# A nanobody against a putative N-(deoxy)ribosyltransferase-like protein

The surface this nanobody covers is a patchwork of loops and helices, where acidic side chains lie among prolines, leucines and aromatic rings. It belongs to a putative N-(deoxy)ribosyltransferase-like protein from Pseudomonadota.

Target sequence: MKRIYVAGPMSGLPELNYPAFNAKTAELRAAGHHVENPAENDPPKCESWLGYMRLSVAQIATCDAIYLLPGWSKSKGACIEHQLAVGLGLEVITAQIQEYEASHG

Starting nanobody: QVQLVESGGALVQPGGSLRLSCAASGFLSYILYIRWYRQAPGKEREWVAAIFIPKNTATYEDSVKGRFTISRDDARNTVYLQMNSLKPEDTAVYYCAARLPFYDGDTSPREGYDHWGQGTQVTVSS

A model of the two together, with the target as the first chain:
């Protein structure tokens, strides 16, 4: 069991891509993990990109791992979150890694 | 950009009900918030209710909580404000406003820019 932060692209996608965040969160929780899902956060009072990023930083600091949704590498926010997670020594998980482990494990 | 059209304002008796519509020219899924405001004669515009589109969560000003309900119809790109148990104090021009999503990587201070409708008159009197 791990405490996992879900990261991925939000801006410019329908509903801030919240369906993708919520679907992965449900899957990870069903597998017995704690999940920090930014799509479940109340919006920050300032309603700004920086406000969302500050909430994310606080959540990541409590986690053991980061799950990277498809398209994360083209999102400035997700890239910053990834860099923070690496710097904090969190395990990095992607769909490719998760799929490989499921088929061989 | 996005255009908003309010409708449904009318004259009603105290205790009556009304449903306001806020029709958007584009897809609701690309809007961050739809907010309802009202302005009574001689008063400042006040916030009434909001829906945060990505979470589909609604919030209400205390004086309307339990009486007003916000809902949406994505097929019609329309947000509704159901107003029940109307009081004379609810008399106002009602506006809807849309907030579009922030830009990824925008570190500048938020410059709030809402796209406003023209308003619809609600009058509650005997």
């Amino acid at each position: 069991m791990k405490r996992i932060y879900v990261a991925g692209p939000m801006s410019g996608l329908p509903e801030l891509n919240y369906p993708a965040f919520n679907a992965k969160t449900a899957e990870l929780r069903a597998a017995g993990h704690h999940v920090e899902n930014p799509a479940e956060n109340d919006p920050p009072k300032c309603e700004s990109w920086l406000g969302y990023m500050r909430l994310s930083v606080a959540q990541i600091a409590t986690c053991d791992a980061i799950y990277l949704l498809p398209g994360w590498s083209k999102s400035k926010g997700a890239c910053i979150e990834h860099q923070l997670a690496v710097g904090l020594g969190l395990e990095v998980i992607t769909a490719q890694i998760q799929e490989y482990e499921a088929s061989h494990g | 950009q996005v255009q908003l059209v309010e409708s449904g304002g009318a004259l009603v008796q105290p205790g009556g009900s009304l449903r306001l519509s806020c029709a958007a020219s584009g897809f609701l899924s690309y809007i961050l918030y739809i907010r309802w405001y009202r302005q009574a004669p001689g008063k400042e515009r006040e916030w009434v209710a909001a829906i945060f589109i990505p979470k589909n969560t609604a919030t209400y000003e205390d004086s309307v909580k339990g009486r007003f309900t916000i809902s949406r119809d994505d097929a019609r790109n329309t947000v509704y404000l159901q107003m029940n148990s109307l009081k004379p104090e609810d008399t106002a021009v009602y506006y809807c406003a849309a907030r579009l999503p922030f830009y990824d990587g925008d570190t500048s201070p938020r410059e709030g820019y809402d796209h406003w409708g023209q308003g619809t008159q609600v009058t509650v009197s005997s």

All structures and changes in binding described here come from computer prediction, with no laboratory measurement. Each round makes one edit to the parent sequence, meaning the best binder so far. Residues are numbered sequentially along each chain, without an antibody numbering scheme, and CDR1, CDR2 and CDR3 are the nanobody's binding loops.

## Round 1

What does P to K at position 54, in CDR2, do?

Prediction: The variant ranks far worse. In the parent sequence, the proline rests against target E15, L16 and Y18, while the lysine variant cannot be placed reliably. A long, charged chain may be a poor substitute for a compact ring that stiffens the loop.

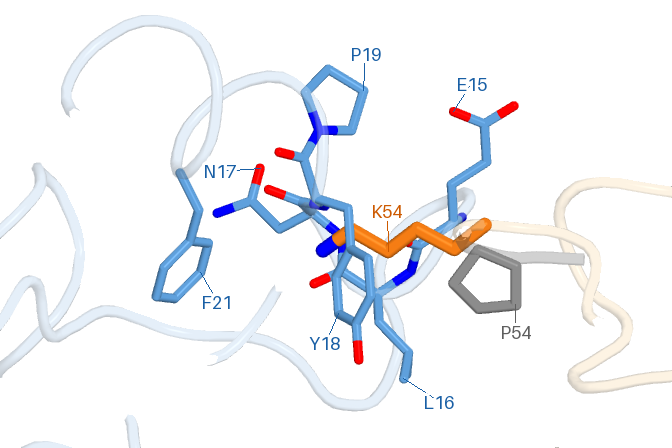
P to K at position 54, overlaid on the parent's pose near target E15, L16 and Y18, with the old side chain gray, the new one orange and target residues blue. The close-ups each come from a single predicted structure, whose polar contacts are dashed; the discussion ignores those that don't recur across predictions.

## Round 2

How does R to E at position 110, a charge reversal in CDR3, fare?

Prediction: It ranks better and becomes the parent sequence. The arginine touches target E47 and S48 and hydrogen-bonds to the E47 backbone, whereas the glutamate has no stable partner. Elsewhere, binder F102 gains contact with target S11 and L16, and the backbone of binder D104 gains a hydrogen bond to target S11. The benefit may therefore be indirect, coming from how CDR3 settles.

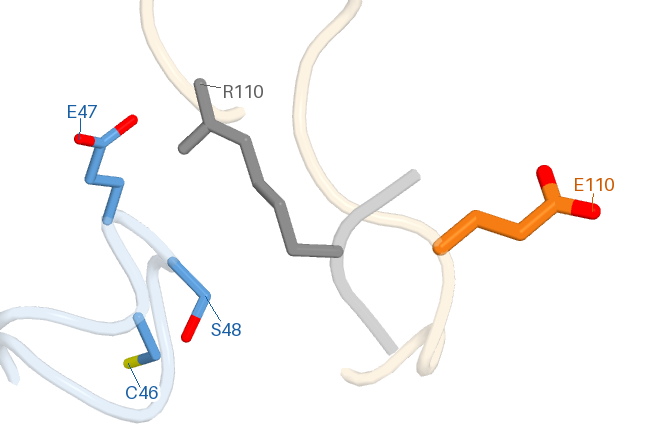
R to E at position 110, beside target C46, E47 and S48.

## Round 3

What follows from Y to V at position 30, in CDR1?

Prediction: The design ranks worse. Tyrosine lies against target L13 and P14, but valine makes no lasting contact, probably because it is too short. The hydrogen bond from binder D104 to target S11 also disappears.

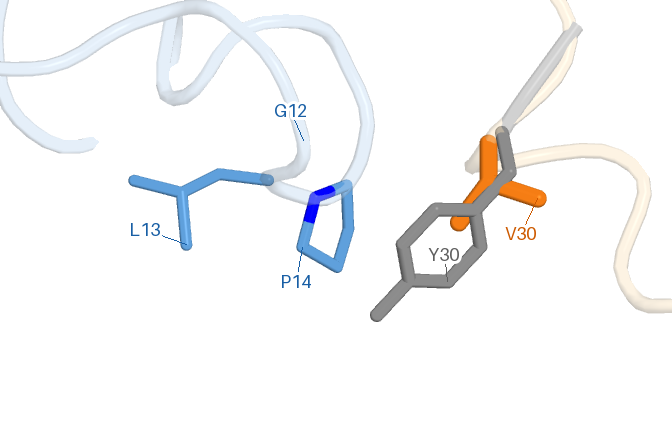
Y to V at position 30, near target G12, L13 and P14.

## Round 4

Where does F to N at position 102, in CDR3, leave the design?

Prediction: It ranks far worse. The phenylalanine nestles among target S11, L16, S48, W49 and Y52, and with asparagine no dependable complex emerges. A small polar amide seems ill suited to this largely hydrophobic cluster.

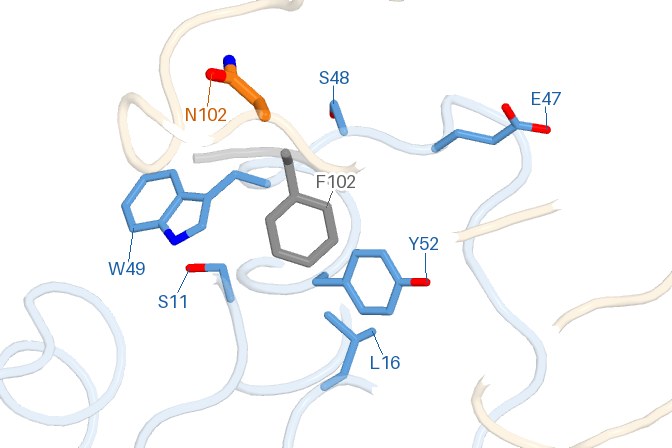
F to N at position 102, overlaid on the parent's pose near target L16, W49 and Y52.

## Round 5

What about Y to R at position 30?

Prediction: Arginine ranks worse than tyrosine. It keeps the contact with target P14 and adds a hydrogen bond to the backbone of target G12, but gives up target L13. The new bond apparently does not repay the lost ring packing.

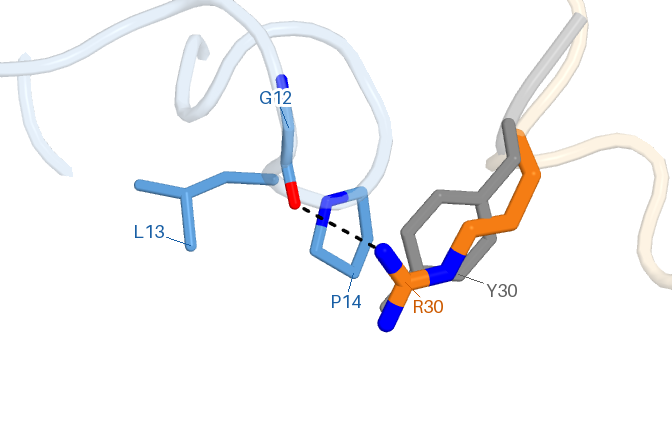
Y to R at position 30, with target G12, L13 and P14.

## Round 6

And Y to N at position 30?

Prediction: This variant ranks far worse, so tyrosine stays. Asparagine only grazes target P14 and leaves L13, while binder D104 loses its bond to target S11. Together, the substitutions here suggest that this target loop favors a broad aromatic face.

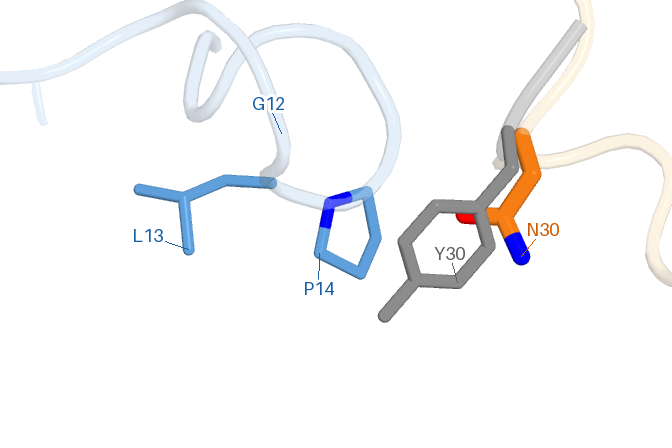
Y to N at position 30, next to target G12, L13 and P14.

## Round 7

How does S to V at position 29, in CDR1, compare?

Prediction: It ranks about the same and is not kept. Both residues touch target P14 and form a backbone-to-backbone hydrogen bond with target E15, a bond that needs no particular side chain. Valine adds packing against E15, and binder Y30 reaches target G12, without evident benefit.

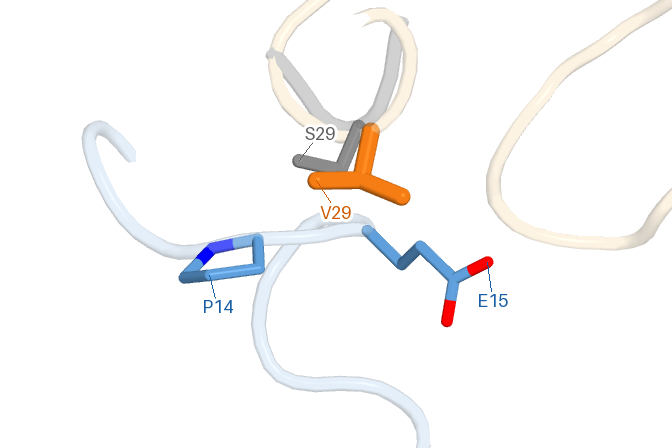
S to V at position 29, beside target P14 and E15.

## Round 8

What is the effect of Y to F at position 33, in CDR1?

Prediction: The ranking is essentially unchanged, and the parent sequence stands. Phenylalanine keeps tyrosine's contact with target E47 and adds P43, while binder F52 picks up target Y18. The tyrosine hydroxyl seems to contribute little.

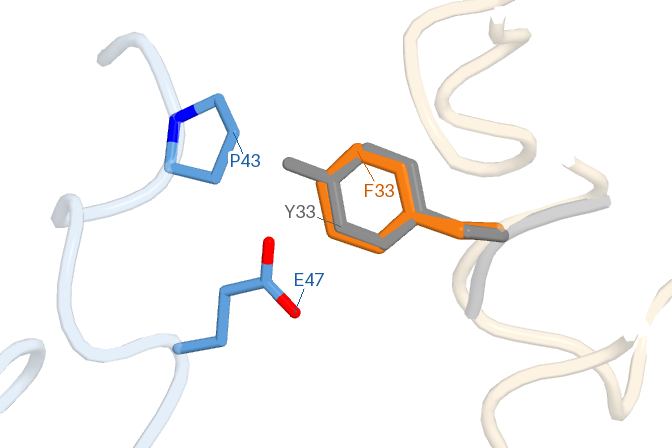
Y to F at position 33, near target P43 and E47.

## Round 9

What happens with Y to N at position 103, in CDR3?

Prediction: The variant ranks roughly level with the parent sequence and is set aside. Either side chain merely brushes target S11 and W49, so removing the ring probably costs little packing.

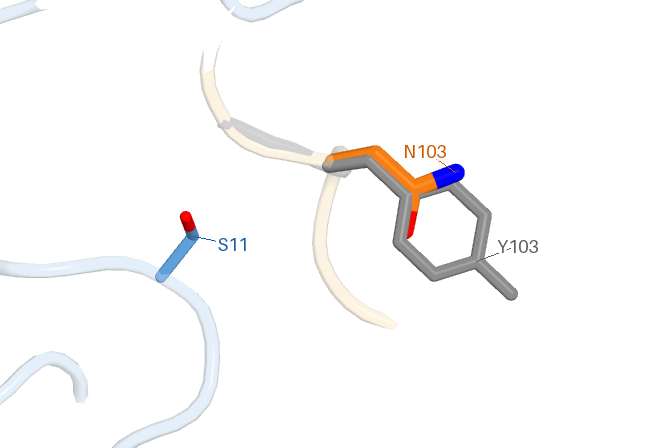
Y to N at position 103, with target S11.

## Round 10

How does the design respond to S to W at position 29?

Prediction: It ranks far worse. Serine sits against target P14 with its backbone bonded to target E15, but the tryptophan variant has no trustworthy placement. The wide, rigid indole may not fit where the two backbones approach so closely.

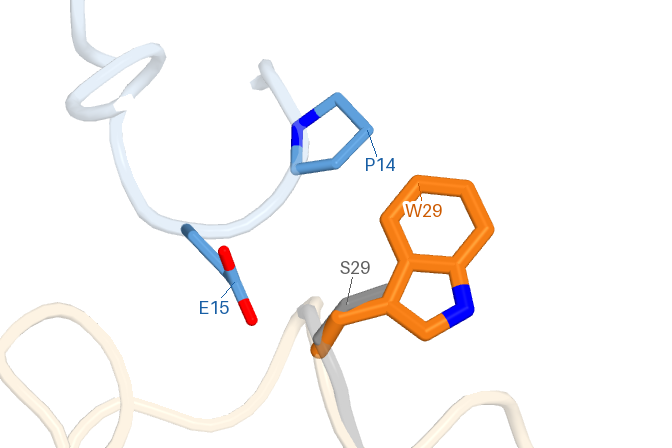
S to W at position 29, next to target P14 and E15.

## Round 11

What comes of G to Y at position 105, in CDR3?

Prediction: Tyrosine ranks far worse and leaves the binding geometry uncertain. The glycine only skims target W49 and K76, so its contacts do not explain the drop. The loop may need glycine's small size or its unusual backbone freedom.

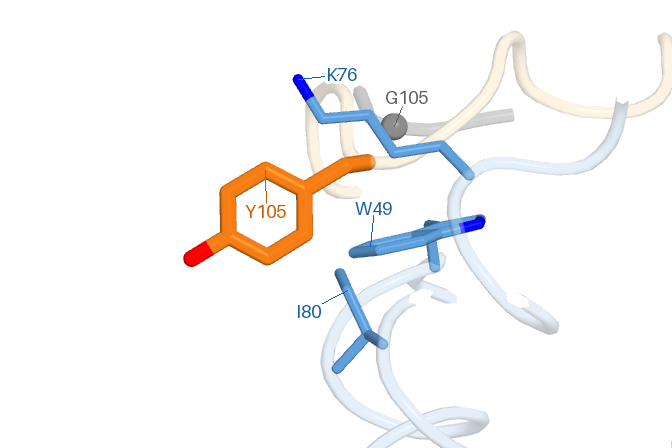
G to Y at position 105, near target W49, K76 and I80.

## Round 12

And G to T at position 105?

Prediction: This too ranks far worse. Glycine's light touch on target W49 and K76 gives way to an unresolved arrangement. Since threonine is much smaller than tyrosine, even a modest side chain may crowd or strain the loop.

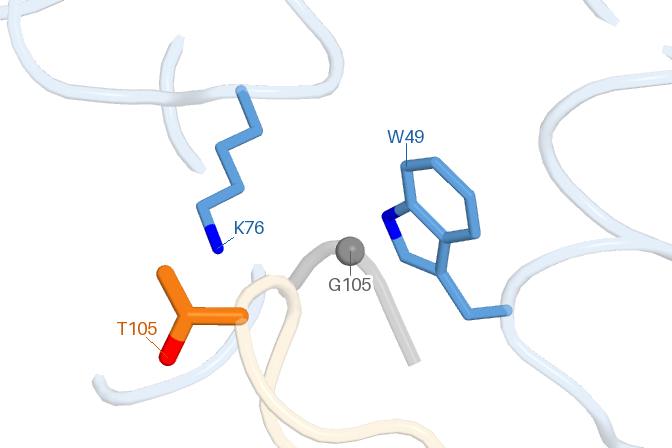
G to T at position 105, overlaid on the parent's pose beside target W49 and K76.

## Round 13

How does P to L at position 54 turn out?

Prediction: The design ranks far worse. Leucine could in principle mimic proline's packing on target E15, L16 and Y18, yet no convincing complex results. With both lysine and leucine falling short, proline's shape or rigidity probably matters more than hydrophobicity alone.

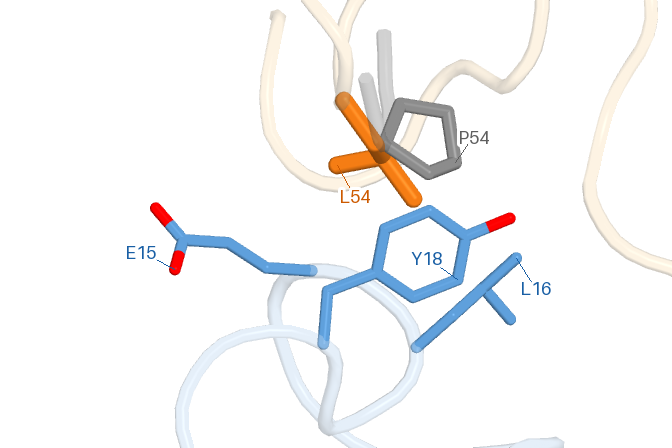
P to L at position 54, with target E15, L16 and Y18.

## Round 14

What does D to S at position 104, in CDR3, do?

Prediction: Serine ranks far worse, with no reliable fit to the target. The aspartate hydrogen-bonds to target W49 and the backbone of K76 and G77, lies against target S75 and K76, and bonds through its own backbone to target S11. Shorter and uncharged, serine probably cannot sustain that network.

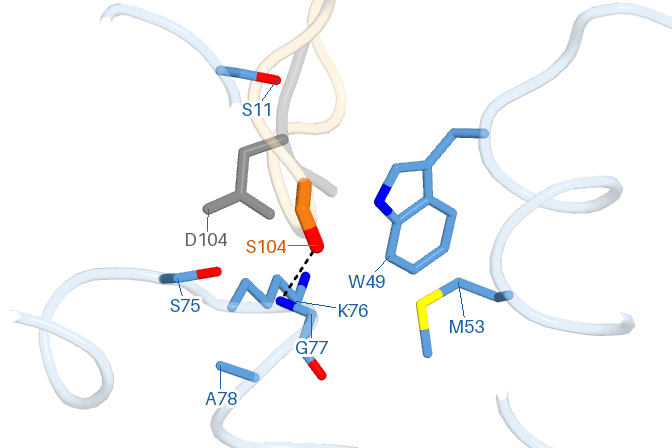
D to S at position 104, among target S11, W49, S75, K76 and G77.

## Round 15

Where does S to R at position 29 land?

Prediction: Arginine ranks better and joins E110 in the parent sequence. It preserves the contact with target P14 and the backbone bond to target E15, and it also packs against E15. Valine adds that packing without a gain, so the advantage may come from a flexible, positive side chain beside an acidic one.

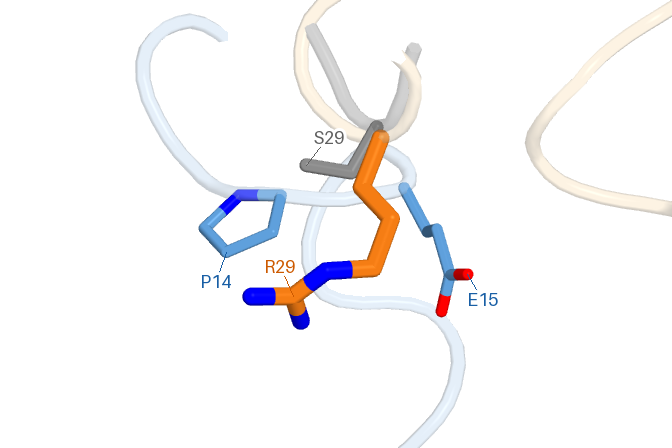
S to R at position 29, beside target P14 and E15.

## Round 16

What is the result of Y to R at position 33?

Prediction: The variant ranks better, and the edit is carried forward. Simple packing against target E47 becomes a salt bridge, which neither tyrosine nor phenylalanine can form. Binder L32 also reaches E47, although binder K55 loses its salt bridge to target D42. The new charge pairing appears to outweigh that loss.

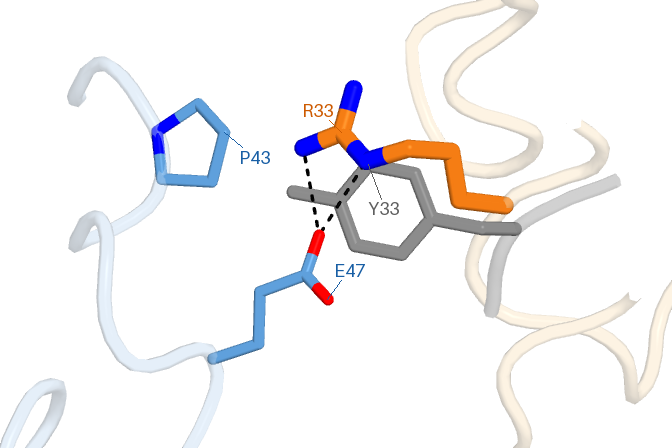
Y to R at position 33, near target P43 and E47.

## Round 17

How does D to S at position 104 fare now that the binder carries R29 and R33?

Prediction: Again it ranks far worse. Aspartate still links to target S11, W49, K76 and G77, and the serine variant finds no credible position. The CDR1 arginines evidently cannot stand in for those hydrogen bonds.

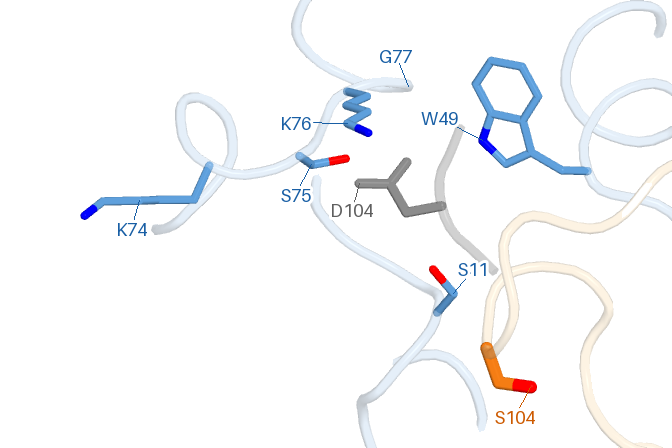
D to S at position 104, overlaid on the parent's pose near target S11, W49, K76 and G77.

## Round 18

What about F to M at position 102?

Prediction: Methionine ranks far worse. The ring's contacts with target S11, L16, S48, W49 and Y52 give way to a poorly defined complex. Because methionine is hydrophobic too, the site probably calls for a flat aromatic shape.

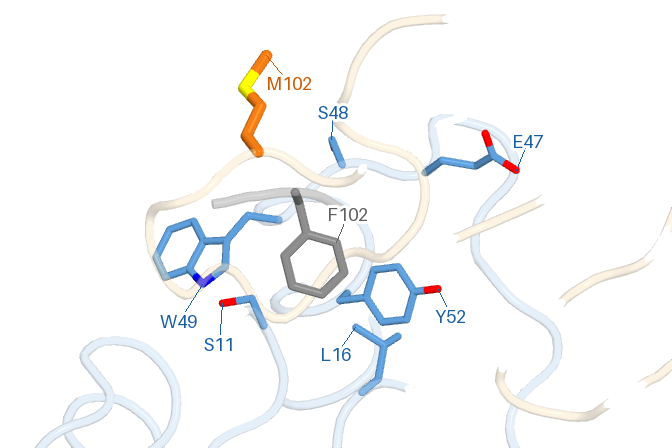
F to M at position 102, overlaid on the parent's pose among target L16, W49 and Y52.

## Round 19

What does G to Y at position 105 do in the current parent sequence?

Prediction: As before, the design ranks far worse. Glycine lies just within reach of target W49 and K76, and with tyrosine the docking is uncertain. The constraint appears local to CDR3, unrelieved by the CDR1 edits.

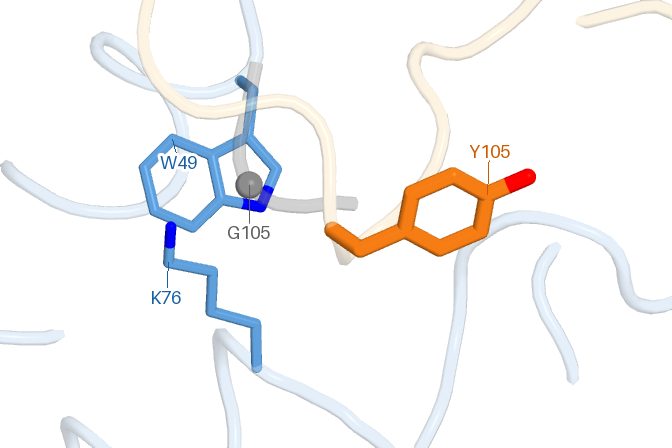
G to Y at position 105, beside target W49 and K76.

## Which design ranks best?

The best design combines R to E at position 110, S to R at position 29 and Y to R at position 33. It ranks far better than the start, and its interface is predicted with moderate confidence.

Final nanobody: QVQLVESGGALVQPGGSLRLSCAASGFLRYILRIRWYRQAPGKEREWVAAIFIPKNTATYEDSVKGRFTISRDDARNTVYLQMNSLKPEDTAVYYCAARLPFYDGDTSPEEGYDHWGQGTQVTVSS

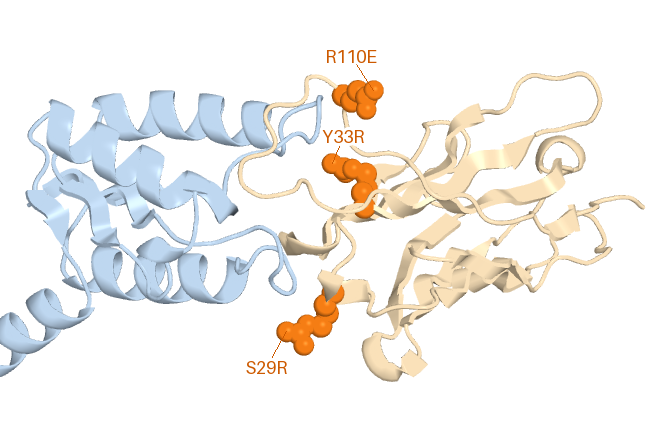
The whole final complex, with the target pale blue, the binder pale orange and side chains that differ from the start as orange spheres.

## What does this target want from a binder?

The predictions favor an interface carried by all three binding loops. In CDR3, that means aromatic F102 against target L16, W49 and Y52, the D104 carboxylate by target W49, K76 and G77, and glycine at position 105. CDR1 supplies the Y30 ring for target L13 and P14, and CDR2 sets compact P54 against target E15, L16 and Y18.

They also favor well-placed positive charge. In the final model, binder R29 and framework R72 form salt bridges with target E15, while binder R33, R35 and R99 pair with target E47. Merely being near an acid is not enough: lysine at binder position 54 ranks far worse than proline, and glutamate at 110 ranks better than arginine.

The edits to avoid, on these predictions, are those that remove the binder's rings at 30, 54 or 102, shorten D104, add a side chain at 105 or put tryptophan at 29.